Engineer: The surface this nanobody covers on its target, a bacterial peroxiredoxin, is a largely nonpolar patch formed by helices and an adjoining loop.

The target sequence is: MSDEMPKTVIMCNHGDSDSVMAALIMGAAAAATGDQVLMFFQPGAAKMLVKGELEKYNGLPGLPDPIYLYDSIVTLDGKFILCELGLPNKGIKKEDLREEVEVRMAADFLLMAEGAAKFFSY

The starting binder sequence is: DVQLVESGGGLVQPGGSLRLSCVASGFTIFFYLMGWVRQAPGKGLEWVSEIDLPGNTKYADSVKGRFAISRDNAKNTLYLQMNRLKPEDTAVYYCARGEGGTLSLAYAGQGTQVTVSS

In silico complex, binder last:
Amino acid sequence: MSDEMPKTVIMCNHGDSDSVMAALIMGAAAAATGDQVLMFFQPGAAKMLVKGELEKYNGLPGLPDPIYLYDSIVTLDGKFILCELGLPNKGIKKEDLREEVEVRMAADFLLMAEGAAKFFSY
Amino acid sequence: DVQLVESGGGLVQPGGSLRLSCVASGFTIFFYLMGWVRQAPGKGLEWVSEIDLPGNTKYADSVKGRFAISRDNAKNTLYLQMNRLKPEDTAVYYCARGEGGTLSLAYAGQGTQVTVSS
């Protein structure tokens, strides 16, 4: 039996501050407790992975800095993945995405998520 | 209200140990860069140590190997274990919360006095 890292899957399809901040907070918590975190952004939240967009939620009362959370997840080998359909659906160019973001088909993501035991949708 | 309350300071002989505590309220320390700064009598502020969300710790050269920063997320409390204390460690010690990637004195407590004297 291999001792593979447990996986937490976080789906995000809403770009409002409550949804995005909840996803980042849960992702950071899961990563810091030892899980491999897979953050999958669907077209409804795709804009949040464009450079400069998460910064707009900095300074919200009572909430942590979204960039600090994002960077912490990346440091802990968490993955930020955008559904490929988000690019044409939202008119986003791949070069405008944050550098750590991978663009993948939903089918590819489902293979990456094989064996995950924790699932959250935002 | 964001509040940080330091405790655990006192008078100790050289070579002794103290453990400082910092209880936070109004926010969850786990999600922030947290750390300690100190101010010796008549001196400016000196950065001492910090711990980030992933758990990486950093220390000033003057305290490396003698001080250990830690946190208890369930108690929302930051700690500084200070061993082999020297007279030059005499200072008011402040707990501070980060703003982004750096500690901010806007989010610091009232301080706790540590005096190392024979």

How do they meet?

Analyst: The structures and binding effects here are all inferred by computation, not observed in experiments. Numbering runs sequentially along each chain, without an antibody scheme. The binder's CDR1 loop lies against target Ile25, Ala29, Ala32, Pro64 and Tyr68, while CDR2 covers target Ala28, Tyr68, Ser72, Thr75 and Leu76. Each mutant is compared with the current lead, initially the starting design.

Engineer: In CDR2, binder Pro54 rests against target Ser72, Thr75 and Leu76. What does Pro54Ile do?

Analyst: The replacement is computed to be unfavorable. No reliable bound arrangement emerges, so the new contacts are unknown. Isoleucine is also nonpolar, which suggests that proline's compact ring or its restraint on the backbone matters here.

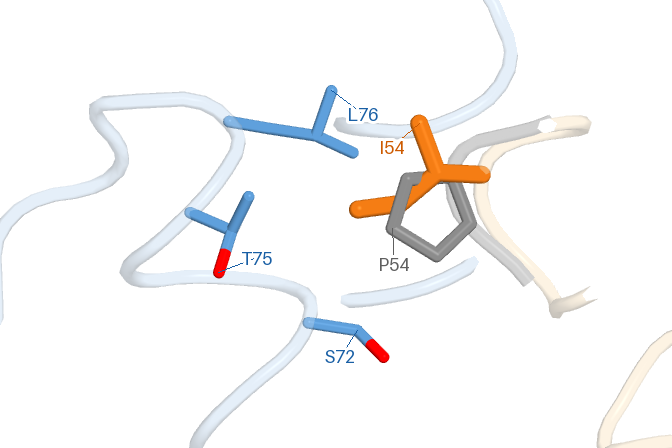
Binder Pro54Ile is shown with the old side chain in gray, the new one in orange, and target Ser72, Thr75 and Leu76 in blue. The close-ups each come from a single predicted structure, whose polar contacts are dashed; the text counts only contacts that most of the models share.

Engineer: Binder Leu33, in CDR1, touches target Tyr68 and hydrogen-bonds to it through the backbone. How about Leu33Tyr?

Analyst: That is expected to reduce affinity. The mutant's placement is uncertain, but a larger ring may crowd target Tyr68 and disturb the spacing that the backbone hydrogen bond needs.

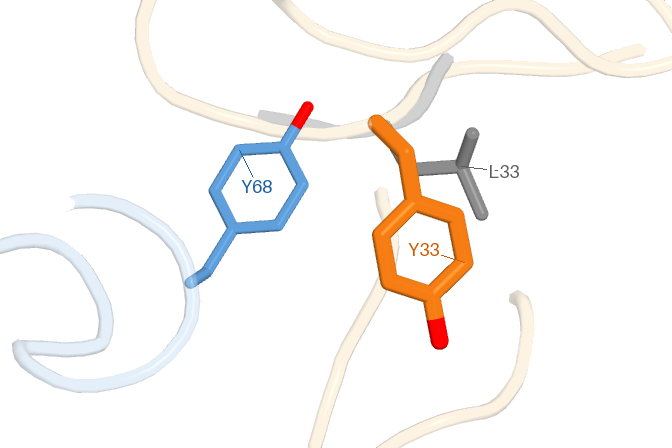
Binder Leu33Tyr is shown beside target Tyr68.

Engineer: Binder Leu53, in CDR2, also makes a backbone hydrogen bond to target Tyr68, and it nestles against target Ala28, Tyr68 and Ser72. What happens with Leu53Ile?

Analyst: Affinity is expected to fall, and the prediction leaves the contacts unresolved. Isoleucine matches leucine in size but branches closer to the backbone, so this site probably discriminates by shape.

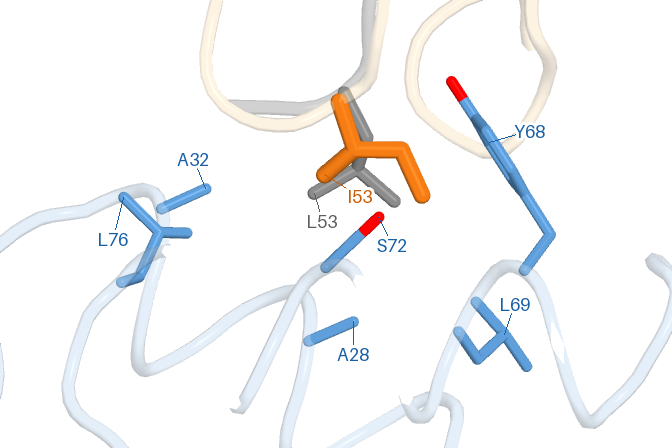
Binder Leu53Ile appears among target residues including Ala28, Tyr68 and Ser72.

Engineer: Back at the binder proline lying on target Ser72, Thr75 and Leu76, how does Pro54Gln fare?

Analyst: It is computed to be strongly unfavorable, with no dependable binding geometry. Glutamine is flexible and polar, so it may both loosen the loop and make a poor partner for target Leu76.

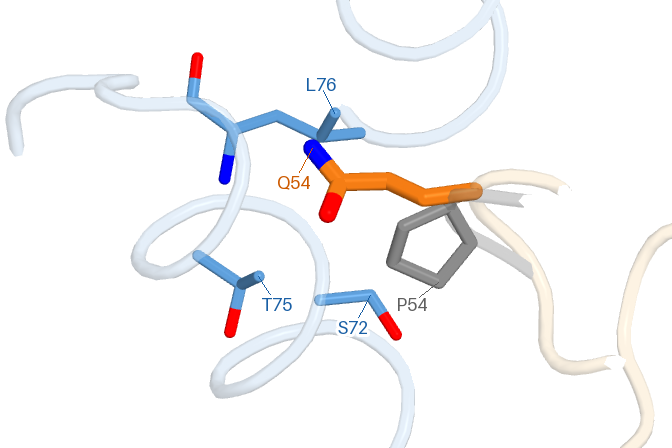
Binder Pro54Gln is overlaid on the current lead's pose, near target Ser72, Thr75 and Leu76.

Engineer: Binder Phe30, in CDR1, contacts target Ala29 and Ala32. What about Phe30Tyr?

Analyst: This replacement is expected to reduce affinity sharply. Where the mutant sits is unclear. Tyrosine adds only a hydroxyl, but alanine side chains offer it no hydrogen bond, so the extra length or the burial of a polar group may be costly.

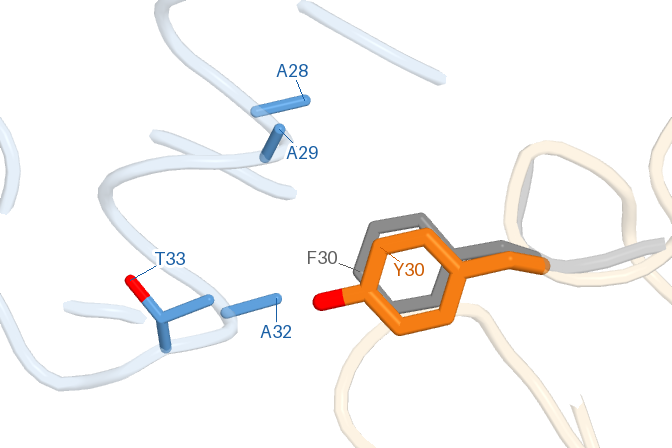
Binder Phe30Tyr is drawn with target Ala28, Ala29, Ala32 and Thr33.

Engineer: What does Leu53Ser do to the binder, where leucine meets target Ala28, Tyr68 and Ser72?

Analyst: It is computed to be highly unfavorable, and no trustworthy contacts can be assigned. Serine could in principle keep the backbone hydrogen bond, but it is small and polar and probably cannot supply leucine's nonpolar packing.

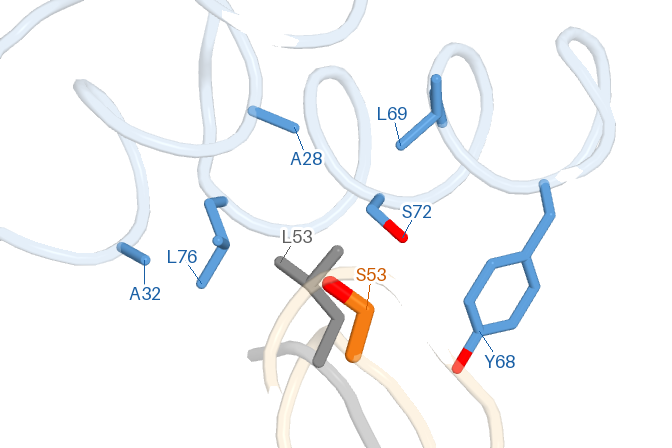
Binder Leu53Ser is shown with nearby target residues, including Ala28, Tyr68 and Ser72.

Engineer: And Leu53Tyr, replacing that same binder leucine beside target Tyr68?

Analyst: A large reduction in affinity is expected. The complex is too uncertain to describe, though a long, rigid aromatic side chain plausibly fails to fit the space that leucine occupies against the helices.

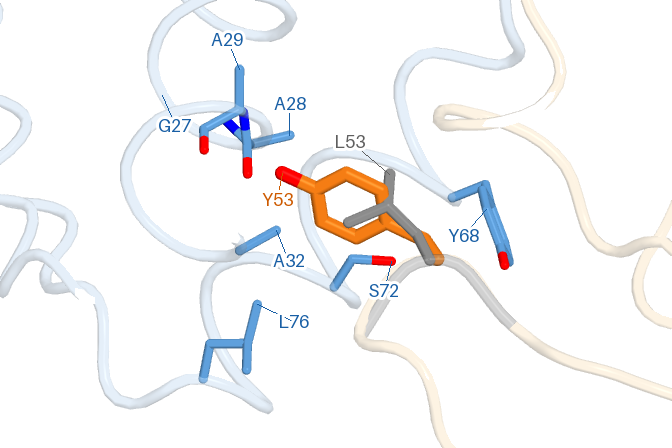
Binder Leu53Tyr is superimposed on the current lead's pose, with target residues including Ala28, Ala32, Tyr68 and Ser72.

Engineer: How does Pro54Asn compare, at the binder's contact with target Ser72, Thr75 and Leu76?

Analyst: It is computed to be very unfavorable, without a settled bound position. Asparagine often suits turns, yet both polar replacements here fare worse than isoleucine. I infer that proline contributes nonpolar contact as well as loop shape.

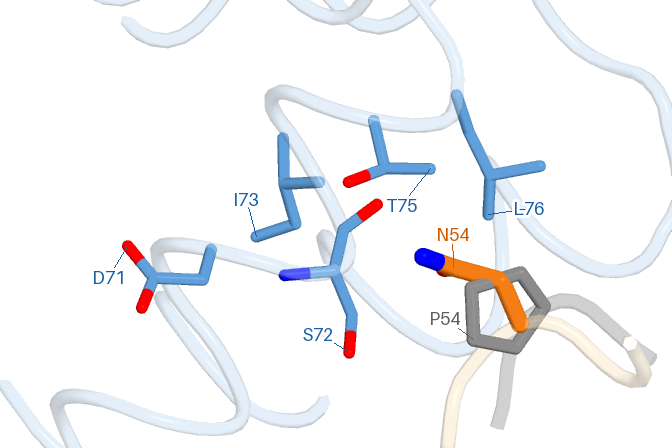
Binder Pro54Asn is laid onto the current lead's pose, with target residues including Ser72, Thr75 and Leu76.

Engineer: What about Leu53Val, for the binder leucine against target Ala28, Tyr68 and Ser72?

Analyst: Valine is expected to reduce affinity greatly. Its contacts cannot be read reliably, but it branches early like isoleucine and has less reach. Together, the replacements here suggest a need for leucine's particular length, shape and nonpolar character.

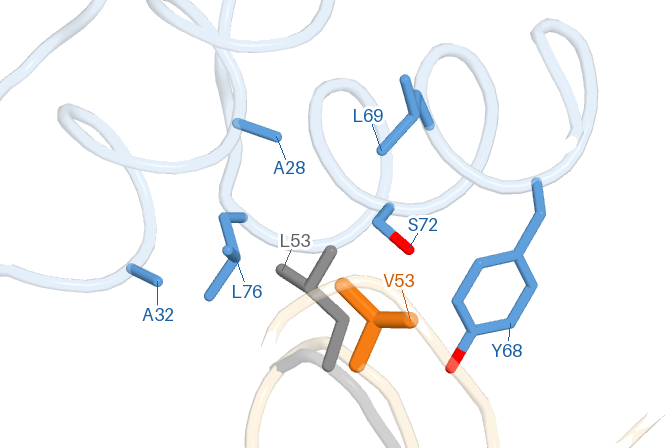
Binder Leu53Val is overlaid on the current lead's pose, among target residues including Ala28, Tyr68 and Ser72.

Engineer: Binder Asp52, in CDR2, only grazes target Tyr68. What follows from Asp52Tyr?

Analyst: The mutant is computed to be strongly unfavorable and has no well-defined docking position. The faint original contact does not explain so large an effect. Aspartate may support the loop's conformation, or tyrosine may crowd its neighbors.

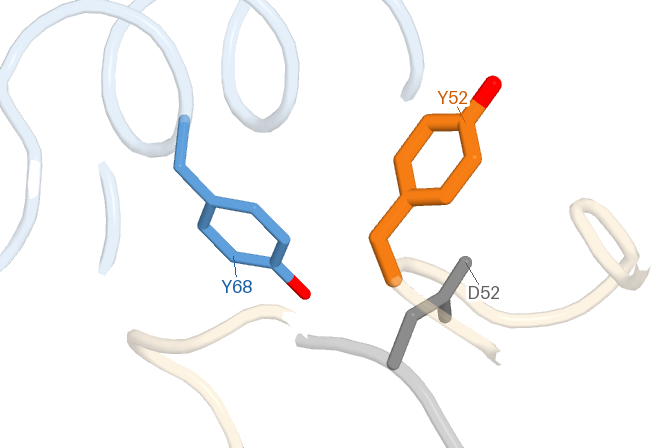
Binder Asp52Tyr is drawn next to target Tyr68.

Engineer: Further along the binder chain, Gly101 has no consistent contact with the target. What does Gly101His do?

Analyst: It is expected to enhance affinity, and this mutant becomes the current lead. The histidine lies against target Tyr68 and Asp71 and hydrogen-bonds to Asp71. Its ring offers both a flat packing surface and a hydrogen-bond donor, which likely suits an aromatic residue and a carboxylate sitting close together.

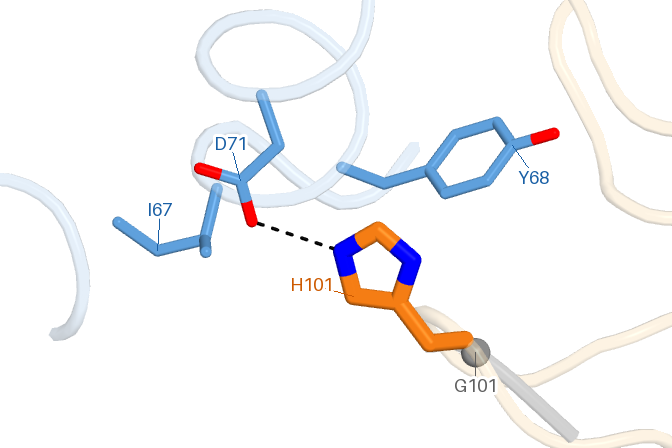
Binder Gly101His is shown with target Ile67, Tyr68 and Asp71.

Engineer: In this lead, binder Tyr32 of CDR1 rests on target Pro64 and hydrogen-bonds to the backbone of target Leu63. What about Tyr32Ser?

Analyst: That is computed to be highly unfavorable. Serine merely brushes target Tyr68. Binder Gly100 gains a backbone hydrogen bond to target Asp65, but binder Leu33 loses its bond to target Tyr68, and binder Phe30 and Pro54 lose contact with target Ala29 and Thr75, respectively. These scattered losses suggest that the tyrosine helps seat both binder loops.

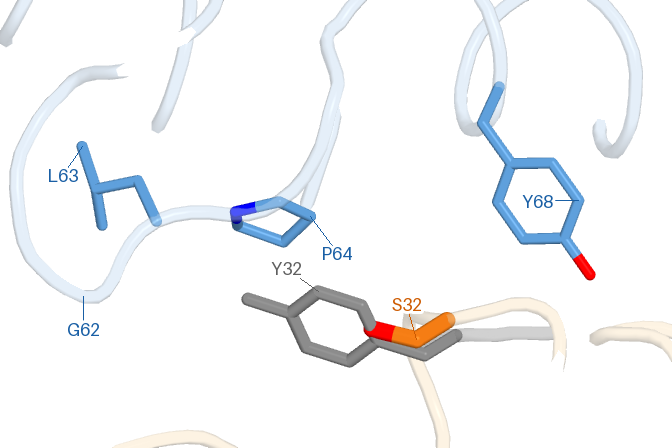
Binder Tyr32Ser appears with target Gly62, Leu63, Pro64 and Tyr68.

Engineer: Binder Asn56, in CDR2, makes marginal contact with target Thr75. How does Asn56Ser fare?

Analyst: It is computed to be roughly neutral, so the current lead keeps asparagine. Serine has no persistent contact with the target, and the position is probably too peripheral for this exchange of small polar residues to matter.

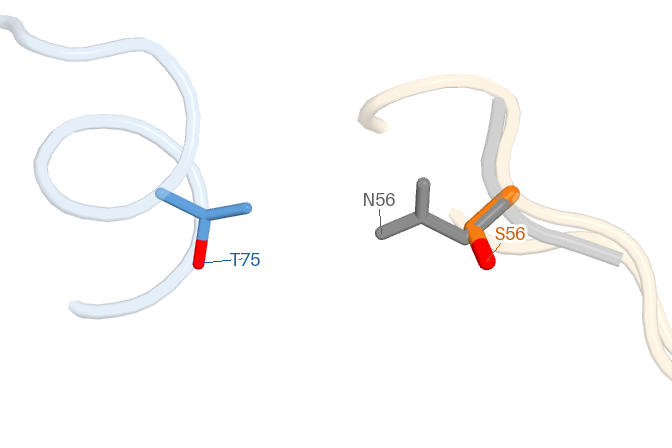
Binder Asn56Ser is shown near target Thr75.

Engineer: With His101 in the binder, its Leu53 touches target Tyr68 and Ser72 and keeps the backbone hydrogen bond to Tyr68. What does Leu53Ser do in this setting?

Analyst: Once again it is expected to reduce affinity steeply, and the binder cannot be placed with confidence. The histidine's added contacts apparently cannot make up for losing leucine's packing.

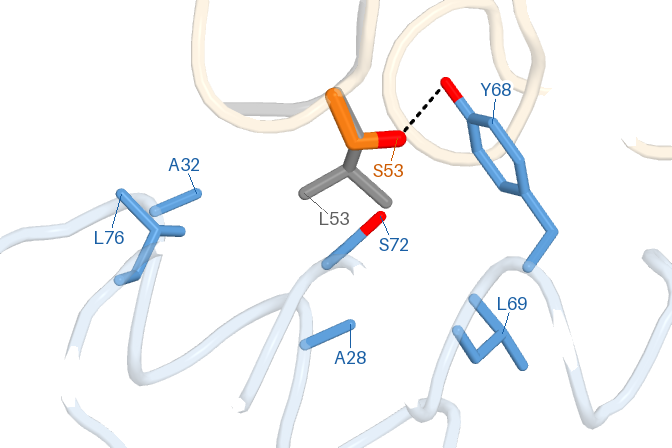
Binder Leu53Ser is drawn among target residues including Ala28, Tyr68 and Ser72.

Engineer: Binder Gly100, next to that histidine, lightly skims target Asp65 and Tyr68. What happens with Gly100Trp?

Analyst: The replacement is computed to be unfavorable and is not kept. Tryptophan reaches target Glu55 and Asn58 and makes a backbone hydrogen bond to target Asp65. Binder Asp52 also settles against target Tyr68, while binder Phe31 loses contact with target Leu69. The contacts alone do not explain the result. Perhaps a bulky ring on polar residues repays too little for the lost nonpolar contact or glycine's flexibility.

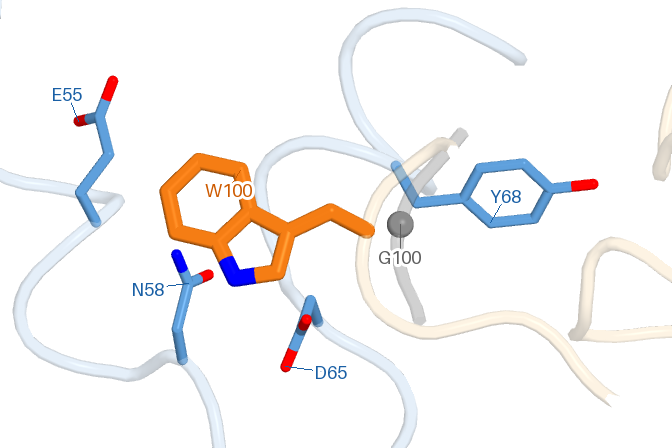
Binder Gly100Trp is shown with target Glu55, Asn58, Asp65 and Tyr68.

Engineer: Returning to CDR1, where binder Phe30 lies on target Ala29 and Ala32, what does Phe30Ile do?

Analyst: It is computed to be favorable and joins Gly101His in the current lead. Isoleucine keeps only the contact with target Ala32, but binder Phe31 now reaches target Ala28, and binder Leu53 reaches target Ala32. A smaller nonpolar side chain may let its neighbors settle closer to this alanine-rich helix, which would also fit the poor showing of the longer, more polar tyrosine.

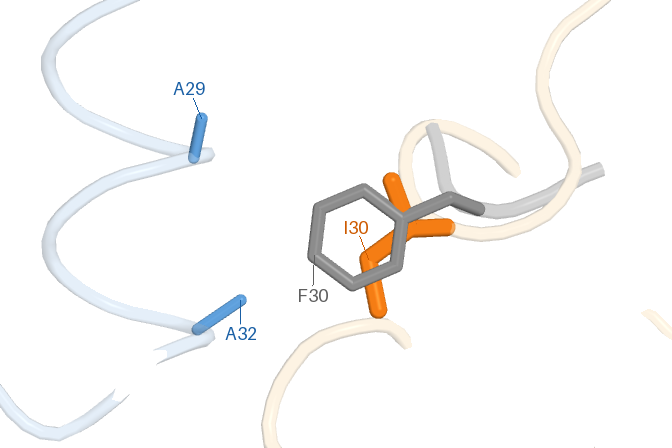
Binder Phe30Ile appears beside target Ala29 and Ala32.

Engineer: Which design ranks highest overall?

Analyst: The one carrying Phe30Ile and Gly101His. It is computed to be far more favorable than the start, although confidence in its predicted interface is moderate.

Its sequence is: DVQLVESGGGLVQPGGSLRLSCVASGFTIIFYLMGWVRQAPGKGLEWVSEIDLPGNTKYADSVKGRFAISRDNAKNTLYLQMNRLKPEDTAVYYCARGEGHTLSLAYAGQGTQVTVSS

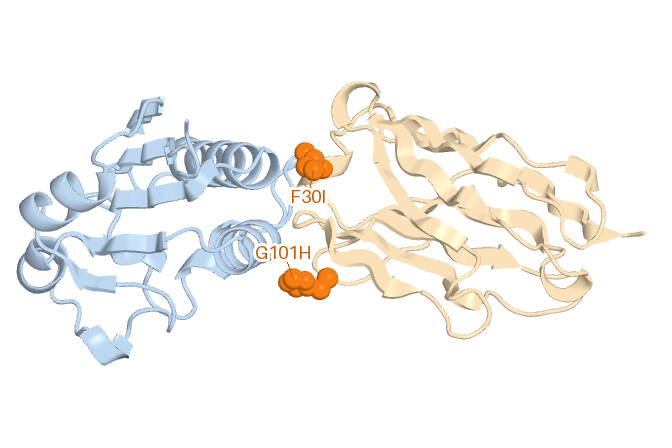
The whole final complex is shown with the target in pale blue, the binder in pale orange, and the side chains changed by Phe30Ile and Gly101His as orange spheres.

Engineer: So what does this target want from a binder?

Analyst: The predictions favor closely fitted nonpolar side chains around target Tyr68 and the neighboring helical surface. Binder Leu33 and Leu53 pack against that tyrosine and hydrogen-bond to it through their backbones, while binder Pro54 covers target Ser72, Thr75 and Leu76. In CDR1, they favor a compact nonpolar isoleucine at position 30 and the aromatic Tyr32 over target Pro64. Binder Phe31 makes broad nonpolar contact, though no mutant tests it. At binder position 101, they favor histidine, which adds packing and a hydrogen bond to target Asp71.

Binder position 56 appears to tolerate serine. The predictions argue against reshaping binder Leu53, replacing Pro54, shrinking Tyr32 to serine, putting tyrosine at binder positions 30, 33 or 52, or putting tryptophan at 100. On this surface, fit appears to count for more than added bulk.